# Designing a minibinder against barstar

The target is barstar (barnase inhibitor) from Thauera.

Target sequence: MSQAPQAPAAPPLQPHRIDLAGCTDKAELLARIARTLRFPDWFGHNWDALSDCLCDLSWLPADAYRLEFLHAEALRTAAPETLATLCEILDETGDFWRAEGVGFGHAFIPALPEAPAGAPR

Starting binder: DEFRETLRFYRDTVRALVLAGHPDAPRVQRIYGLEMKALFQEYRRRTGRSRDGQEERARRAAAA

Predicted complex (target, then binder):
Amino acid sequence: MSQAPQAPAAPPLQPHRIDLAGCTDKAELLARIARTLRFPDWFGHNWDALSDCLCDLSWLPADAYRLEFLHAEALRTAAPETLATLCEILDETGDFWRAEGVGFGHAFIPALPEAPAGAPR
Amino acid sequence: DEFRETLRFYRDTVRALVLAGHPDAPRVQRIYGLEMKALFQEYRRRTGRSRDGQEERARRAAAA
């Protein structure tokens, strides 16, 4: 049931679902991602460490990766800058894996409310 | 470049052991994972960029 490919040859995926219900800050966000993706115990619980682990994933070998973030409403309301940084890291991670020939995508479920790029309003 | 080639070596070595079900895979992953962390830290040092450092400066500016 694959949609149109996000990258040229994305196979069907078992997505990693990160439940963000009730998540309101960076520390809890990072903890939930680390738990879901089984980050190693030396994970430093900061943005740079998140990027390092997402660009590694050697303990989760796959031909492509997909992360689904569930119920990000509390985070979006309480810490919109944190959510924006997460999205930047996810996009950069996708670019990193594309250069390696591996698909890496993400989605929010339900989808985030539409905001213009740079949401100046 | 040398950073990406070295990163690939560590990552692909661990991936191969994990996929093969090799009994040493967890131990090698821990060792090579720390090497990759050191590579990422050095890369950020060379380029002068750190998200956590940038975030701390932004937080201080907003709080001032």
């Amino acid at each position: 049931m694959s949609q149109a490919p996000q990258a040229p040859a994305a196979p069907p995926l078992q997505p990693h679902r990160i439940d963000l219900a009730g998540c309101t800050d960076k520390a809890e966000l990072l903890a939930r991602i680390a738990r879901t993706l089984r980050f190693p115990d030396w994970f430093g619980h900061n943005w740079d460490a998140l990027s390092d682990c997402l660009c590694d994933l050697s303990w989760l070998p796959a031909d492509a990766y997909r992360l689904e973030f569930l119920h990000a409403e509390a985070l979006r309301t309480a810490a919109p800058e944190t959510l924006a940084t997460l999205c930047e890291i996810l996009d950069e991670t996708g670019d990193f894996w594309r250069a390696e020939g591996v698909g890496f995508g993400h989605a929010f479920i339900p989808a985030l409310p539409e905001a213009p790029a740079g949401a100046p309003r | 470049d040398e950073f990406r080639e070295t990163l690939r070596f560590y990552r692909d070595t661990v991936r191969a052991l994990v996929l093969a079900g090799h009994p040493d895979a967890p131990r090698v992953q821990r060792i090579y994972g720390l090497e990759m962390k050191a590579l990422f830290q050095e890369y950020r040092r060379r380029t002068g960029r750190s998200r956590d450092g940038q975030e701390e400066r932004a937080r201080r500016a907003a709080a001032a």

Every structure and binding outcome here is predicted by computation, not measured.

## Trial 1

Problem: Explain what L34F does to predicted binding.

Solution: It leaves binding about unchanged. Leucine and phenylalanine in helix 2 both rest against target Trp42, so the ring apparently adds little. The starting design remains the running best.

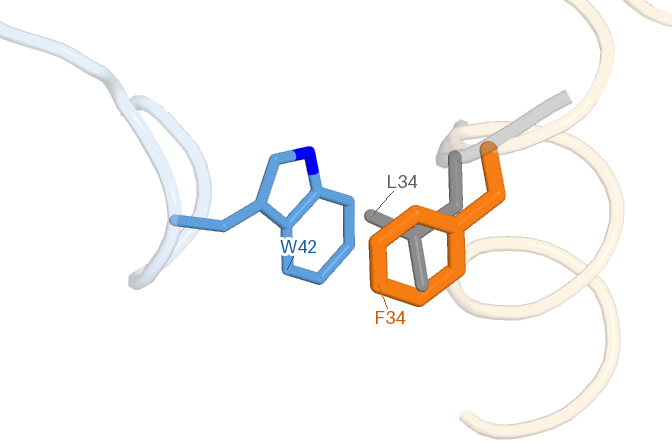
L34F beside target Trp42, with the old side chain gray, the new one orange and the target blue. Throughout, dashed lines are the polar contacts of just the one model drawn; the text follows the consensus of the predictions, so the two can differ.

## Trial 2

Problem: What consequence does R4H/R51A have?

Solution: Essentially none is predicted, and neither replacement is kept. Binder residues 4 and 51 lose salt bridges to target Glu100 and Glu92, respectively, but Ala51 still meets target Trp47 and hydrogen-bonds through its backbone to Asp48. Those bridges seem dispensable.

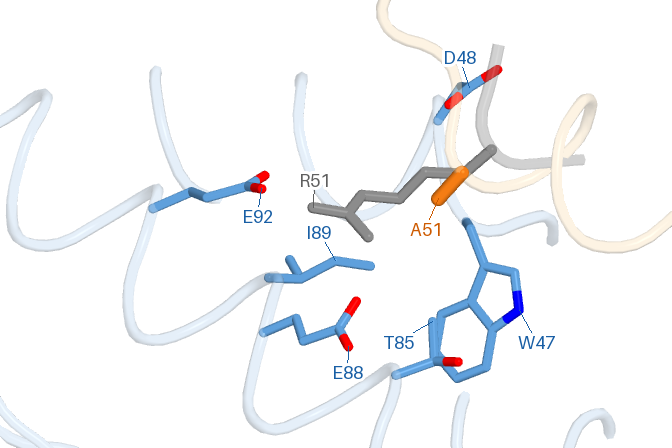
R51A with target Trp47, Asp48, Glu92 and neighbors.

## Trial 3

Problem: Rate R44V as a modification.

Solution: Harmful, most likely, so it is dropped. Binder Arg44 in helix 2 bridges target Asp48 and Asp52, which a short, uncharged valine cannot do. The variant has no reliable modelled placement, so this explanation is tentative.

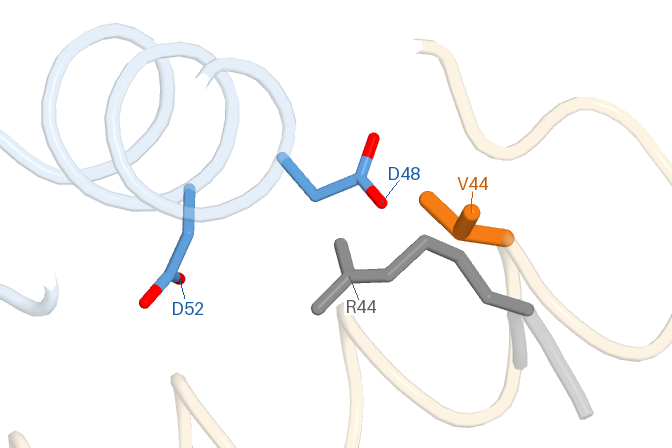
R44V near target Asp48 and Asp52.

## Trial 4

Problem: Explain what R51W does.

Solution: It greatly impairs predicted binding and is discarded. Binder Arg51 in helix 3 lies against target Trp47 and Ile89. The variant cannot be placed with confidence, but since alanine is tolerated, bulk is a likelier cause than lost charge.

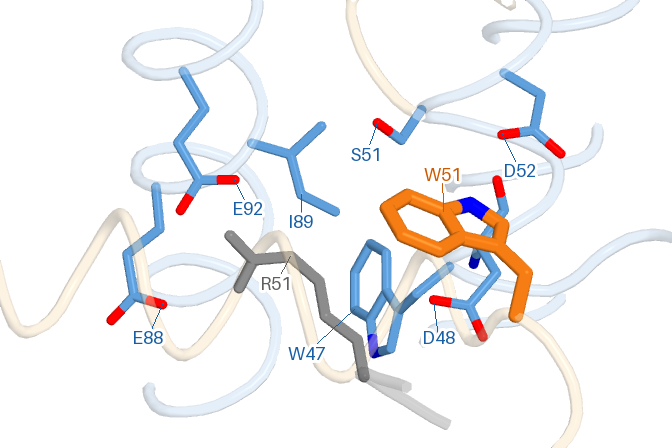
R51W laid onto the earlier pose, near target Trp47, Ile89 and Glu92.

## Trial 5

Problem: What consequence does R11Y have?

Solution: Predicted binding weakens, so Arg11 stays. This helix 1 arginine lies along target Asp56, Ser58 and Trp97 and pairs with Glu100. Tyrosine may suit these acidic surroundings poorly, though its placement is uncertain.

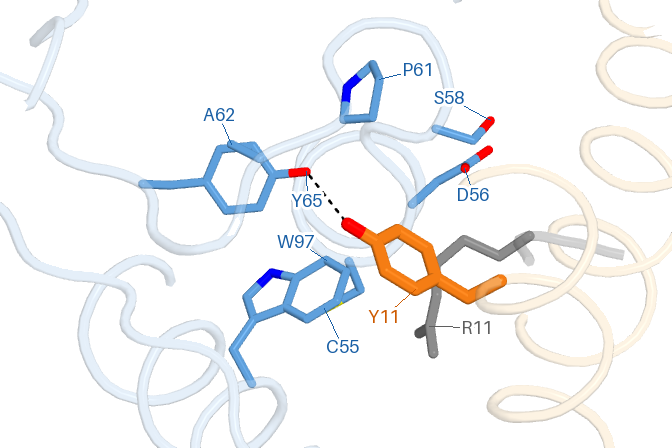
R11Y near target Asp56, Ser58 and Trp97.

## Trial 6

Problem: Rate R15Y.

Solution: Probably harmful to binding, and not kept. Binder Arg15 touches target Ser58 and Pro61 and hydrogen-bonds to Tyr65 and the Ala62 backbone. Tyrosine retains only Pro61, suggesting that a rigid ring fits this loop poorly.

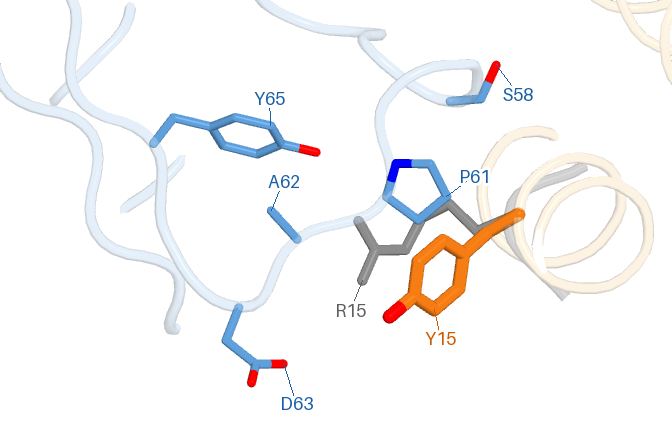
R15Y with target Ser58, Pro61, Ala62 and Tyr65.

## Trial 7

Problem: Explain what E5R/D12E/G53A does.

Solution: It enhances predicted binding, and all three enter the running best. None of these positions steadily touches the target, so contacts do not explain the gain. Glutamate and alanine favor helices more than aspartate and glycine do, which may stabilize the binder.

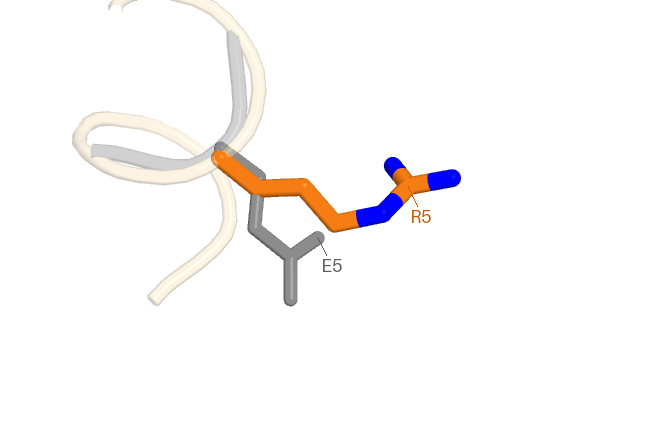
E5R, with no target residue close enough to draw.

## Trial 8

Problem: What consequence does D52L have?

Solution: Predicted binding is about unchanged, so binder Asp52 stays. It pairs with target Lys26 and hydrogen-bonds to the Trp47 and Asp48 backbone, whereas leucine only grazes Asp48. Relieving repulsion from Asp48 may offset those losses.

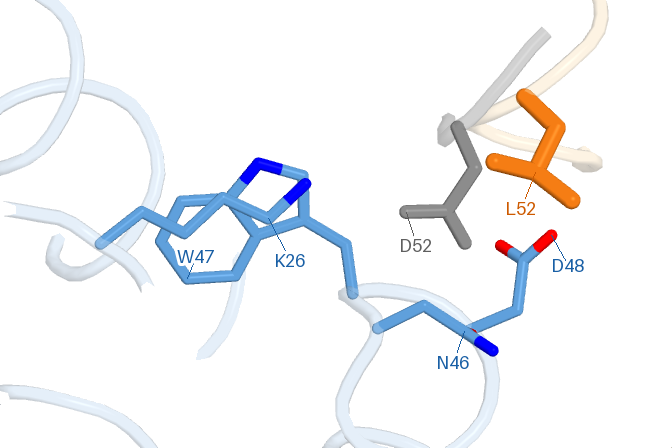
D52L with target Lys26, Asn46, Trp47 and Asp48.

## Trial 9

Problem: Rate K37A.

Solution: Beneficial, most likely, and it joins the running best. Binder Lys37 leans on target Trp42, while alanine just brushes Trp42 and Asp52. Contacts do not explain the gain; perhaps alanine steadies helix 2 or relieves crowding.

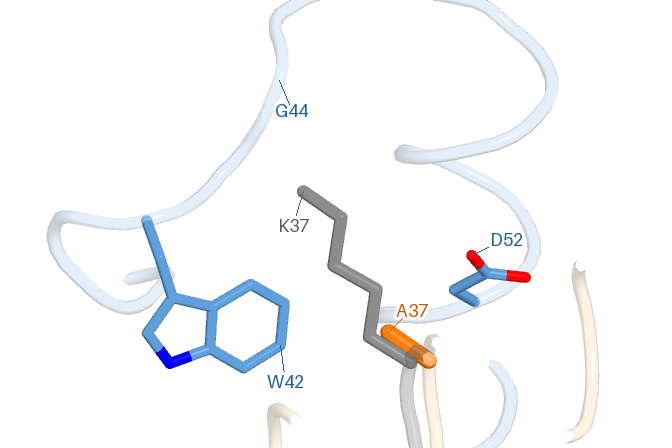
K37A near target Trp42, Gly44 and Asp52.

## Trial 10

Problem: Explain what R49I/S50T does.

Solution: It severely impairs predicted binding, and both are dropped. Binder residue 49 has no steady contact either way, and Thr50 keeps serine's hydrogen bond to target Asp48. Two β-branched residues may distort this loop, consistent with binder Arg11 losing target Asp56.

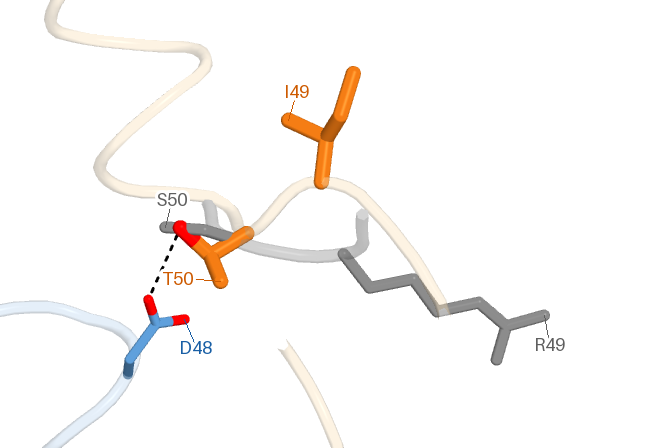
S50T and R49I near target Asp48.

## Trial 11

Problem: What consequence does V14Y/F40R/R44H have?

Solution: Predicted binding becomes much weaker, so none is kept. Binder Tyr14 still meets target Ser58. Arg40 gains a salt bridge to target Asp52 but loses Cys55, and His44 trades both of arginine's salt bridges for a hydrogen bond to Asp48. The last two changes are plausible culprits, though neither is isolated.

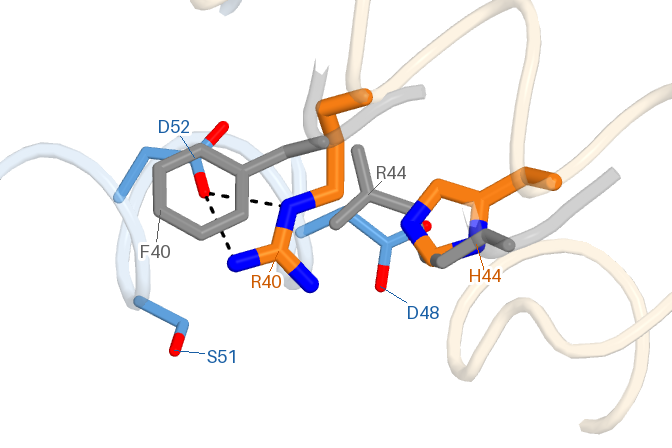
F40R and R44H near target Asp48, Ser51 and Asp52, with the old binder laid onto the new pose.

## Trial 12

Problem: Rate L7I.

Solution: Likely beneficial to binding, and it enters the running best. Isoleucine touches target Phe96 less than leucine does, but binder Arg4 gains a hydrogen bond to the Phe96 backbone. Helix 1 may settle slightly differently.

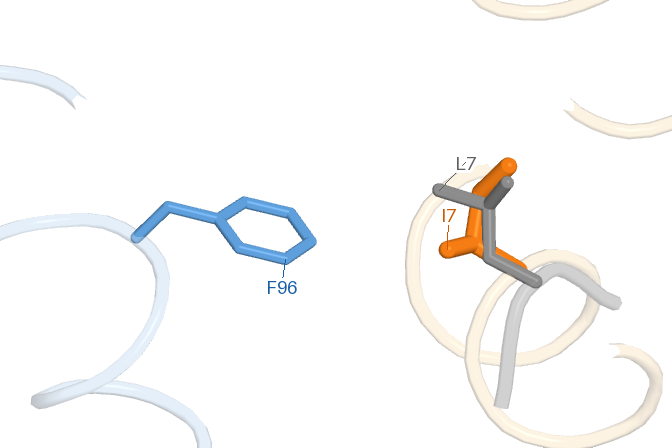
L7I beside target Phe96.

## Trial 13

Problem: Explain what Q29K/R44K does.

Solution: It impairs predicted binding and is dropped. Binder residue 29 stays against target Trp59. Lys44 bridges target Asp52 but loses arginine's salt bridge and hydrogen bond to Asp48. Arginine's forked tip may be needed to hold both acids, though Q29K could contribute.

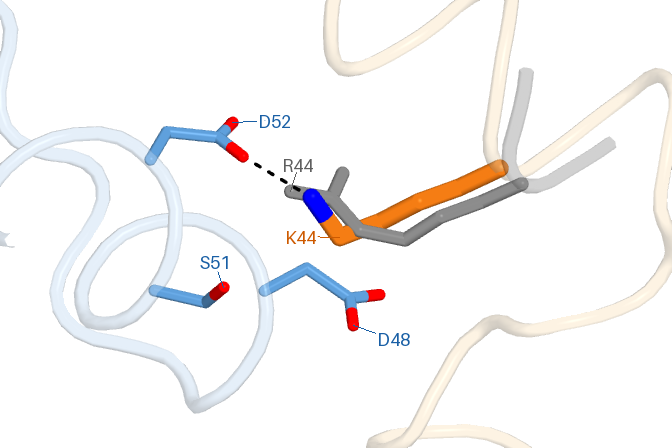
R44K with target Asp48, Ser51 and Asp52.

## Trial 14

Problem: What consequence does V14I have?

Solution: Predicted binding weakens, so Val14 stays. Both side chains touch target Ser58, leaving the loss unexplained by contacts. Room for an extra carbon may be limited.

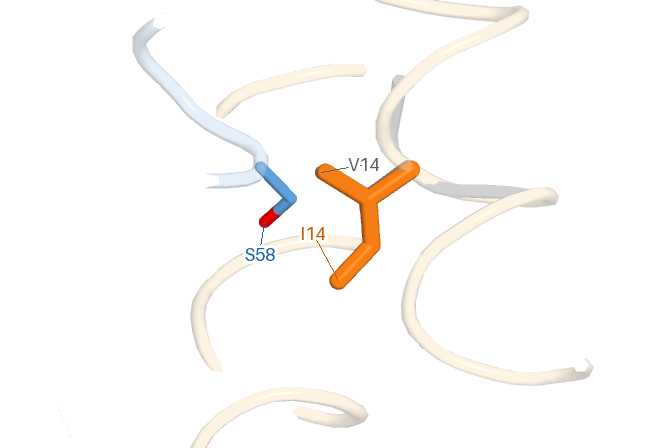
V14I beside target Ser58.

## Trial 15

Problem: Rate I7P/E55R.

Solution: Harmful, most likely, and neither is kept. Proline may disrupt helix 1: it loses target Phe96, and binder Arg4 loses its bonds to Phe96 and Glu100. Binder Glu55 engages target Lys26 and Trp47, whereas arginine turns to Thr85 and Glu88. Either replacement could be responsible.

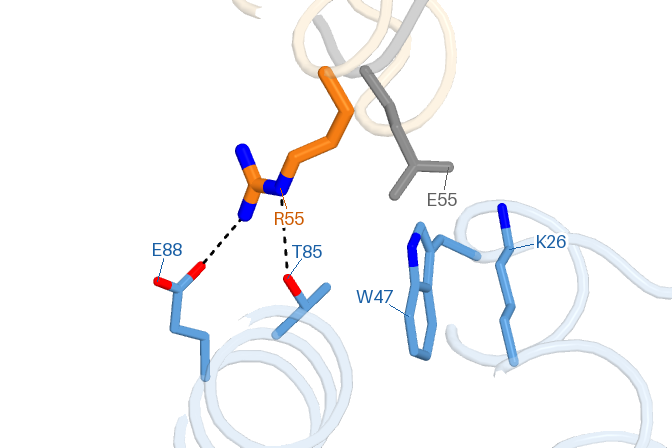
E55R with target Lys26, Trp47, Thr85 and Glu88.

## Trial 16

Problem: Explain what R15E/R51K does.

Solution: It enhances predicted binding, and both join the running best. Binder Glu15 gives up arginine's current salt bridge to target Asp63 but touches Ser58 as well as Pro61. Lys51 preserves arginine's contacts, including bridges to target Glu88 and Glu92. Binder Ala37 also sits closer against target Asp52. The fit may be snugger, but neither replacement alone can be credited.

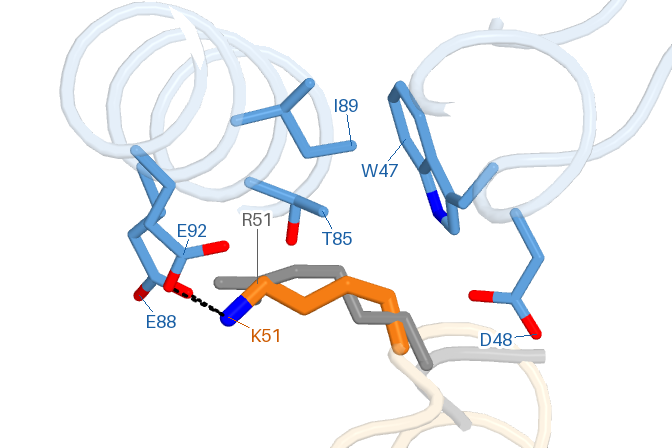
R51K with target Trp47, Asp48, Glu88, Ile89 and Glu92.

## Trial 17

Problem: What consequence does V18I/F40R have?

Solution: Predicted binding weakens, and both are dropped. Binder Ile18 keeps target Pro61 but loses Trp59. Binder Phe40 covers target Asp52, Cys55 and Phe96; arginine keeps Asp52 and hydrogen-bonds to the Cys55 backbone but leaves Phe96. Lost hydrophobic contact at either position could explain this.

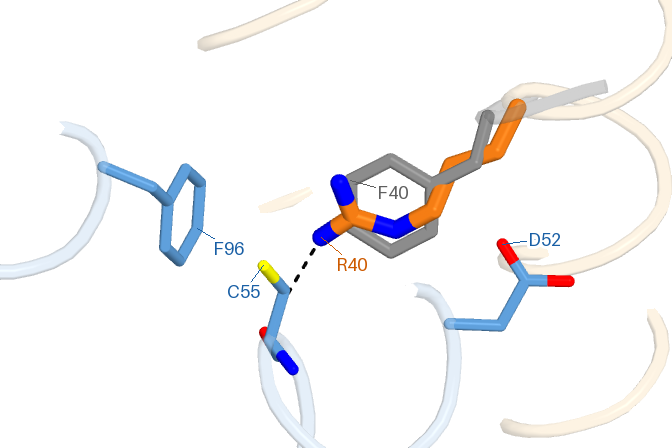
F40R with target Asp52, Cys55 and Phe96.

## What this target wants

The best design carries E5R/L7I/D12E/R15E/K37A/R51K/G53A. It is predicted to bind far better than the start, through a confidently modelled interface.

Final binder: DEFRRTIRFYRETVEALVLAGHPDAPRVQRIYGLEMAALFQEYRRRTGRSKDAQEERARRAAAA

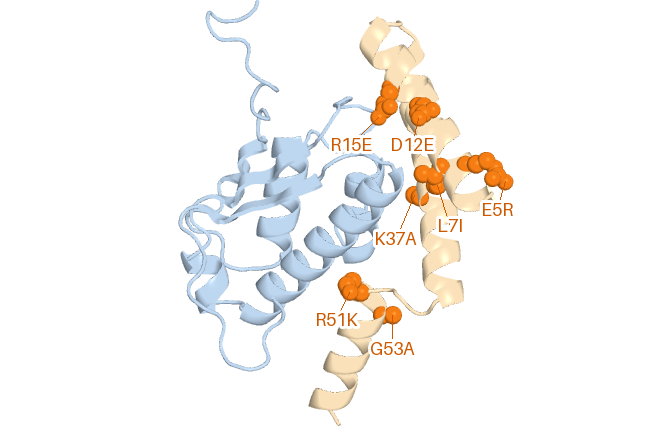
The final complex, with the target pale blue, the binder pale orange and changed side chains as orange spheres.

The predictions favor arginine at binder positions 11 and 44, facing target Glu100 and the Asp48/Asp52 pair. They favor hydrophobic contact from binder Phe40 to target Cys55 and Phe96, and from binder Val18 to target Trp59 and Pro61, although these positions are only tested in combinations. Binder Glu55 complements target Lys26, and binder Ser50 hydrogen-bonds to target Asp48.

Elsewhere on the binder, modest size is favored: isoleucine at 7, valine at 14 and alanine at 37. Flexible Glu15 and Lys51 do well together, and Arg5, Glu12 and Ala53 help as a group without steady target contact. Not every salt bridge matters, since those from binder positions 4, 51 and 52 can go at little predicted cost.

The predictions disfavor aromatic rings at binder positions 11, 15 and 51, and enlarging Val14. They also caution against replacing Arg44, putting arginine at 40 or proline in helix 1, and pairing β-branched residues at 49 and 50.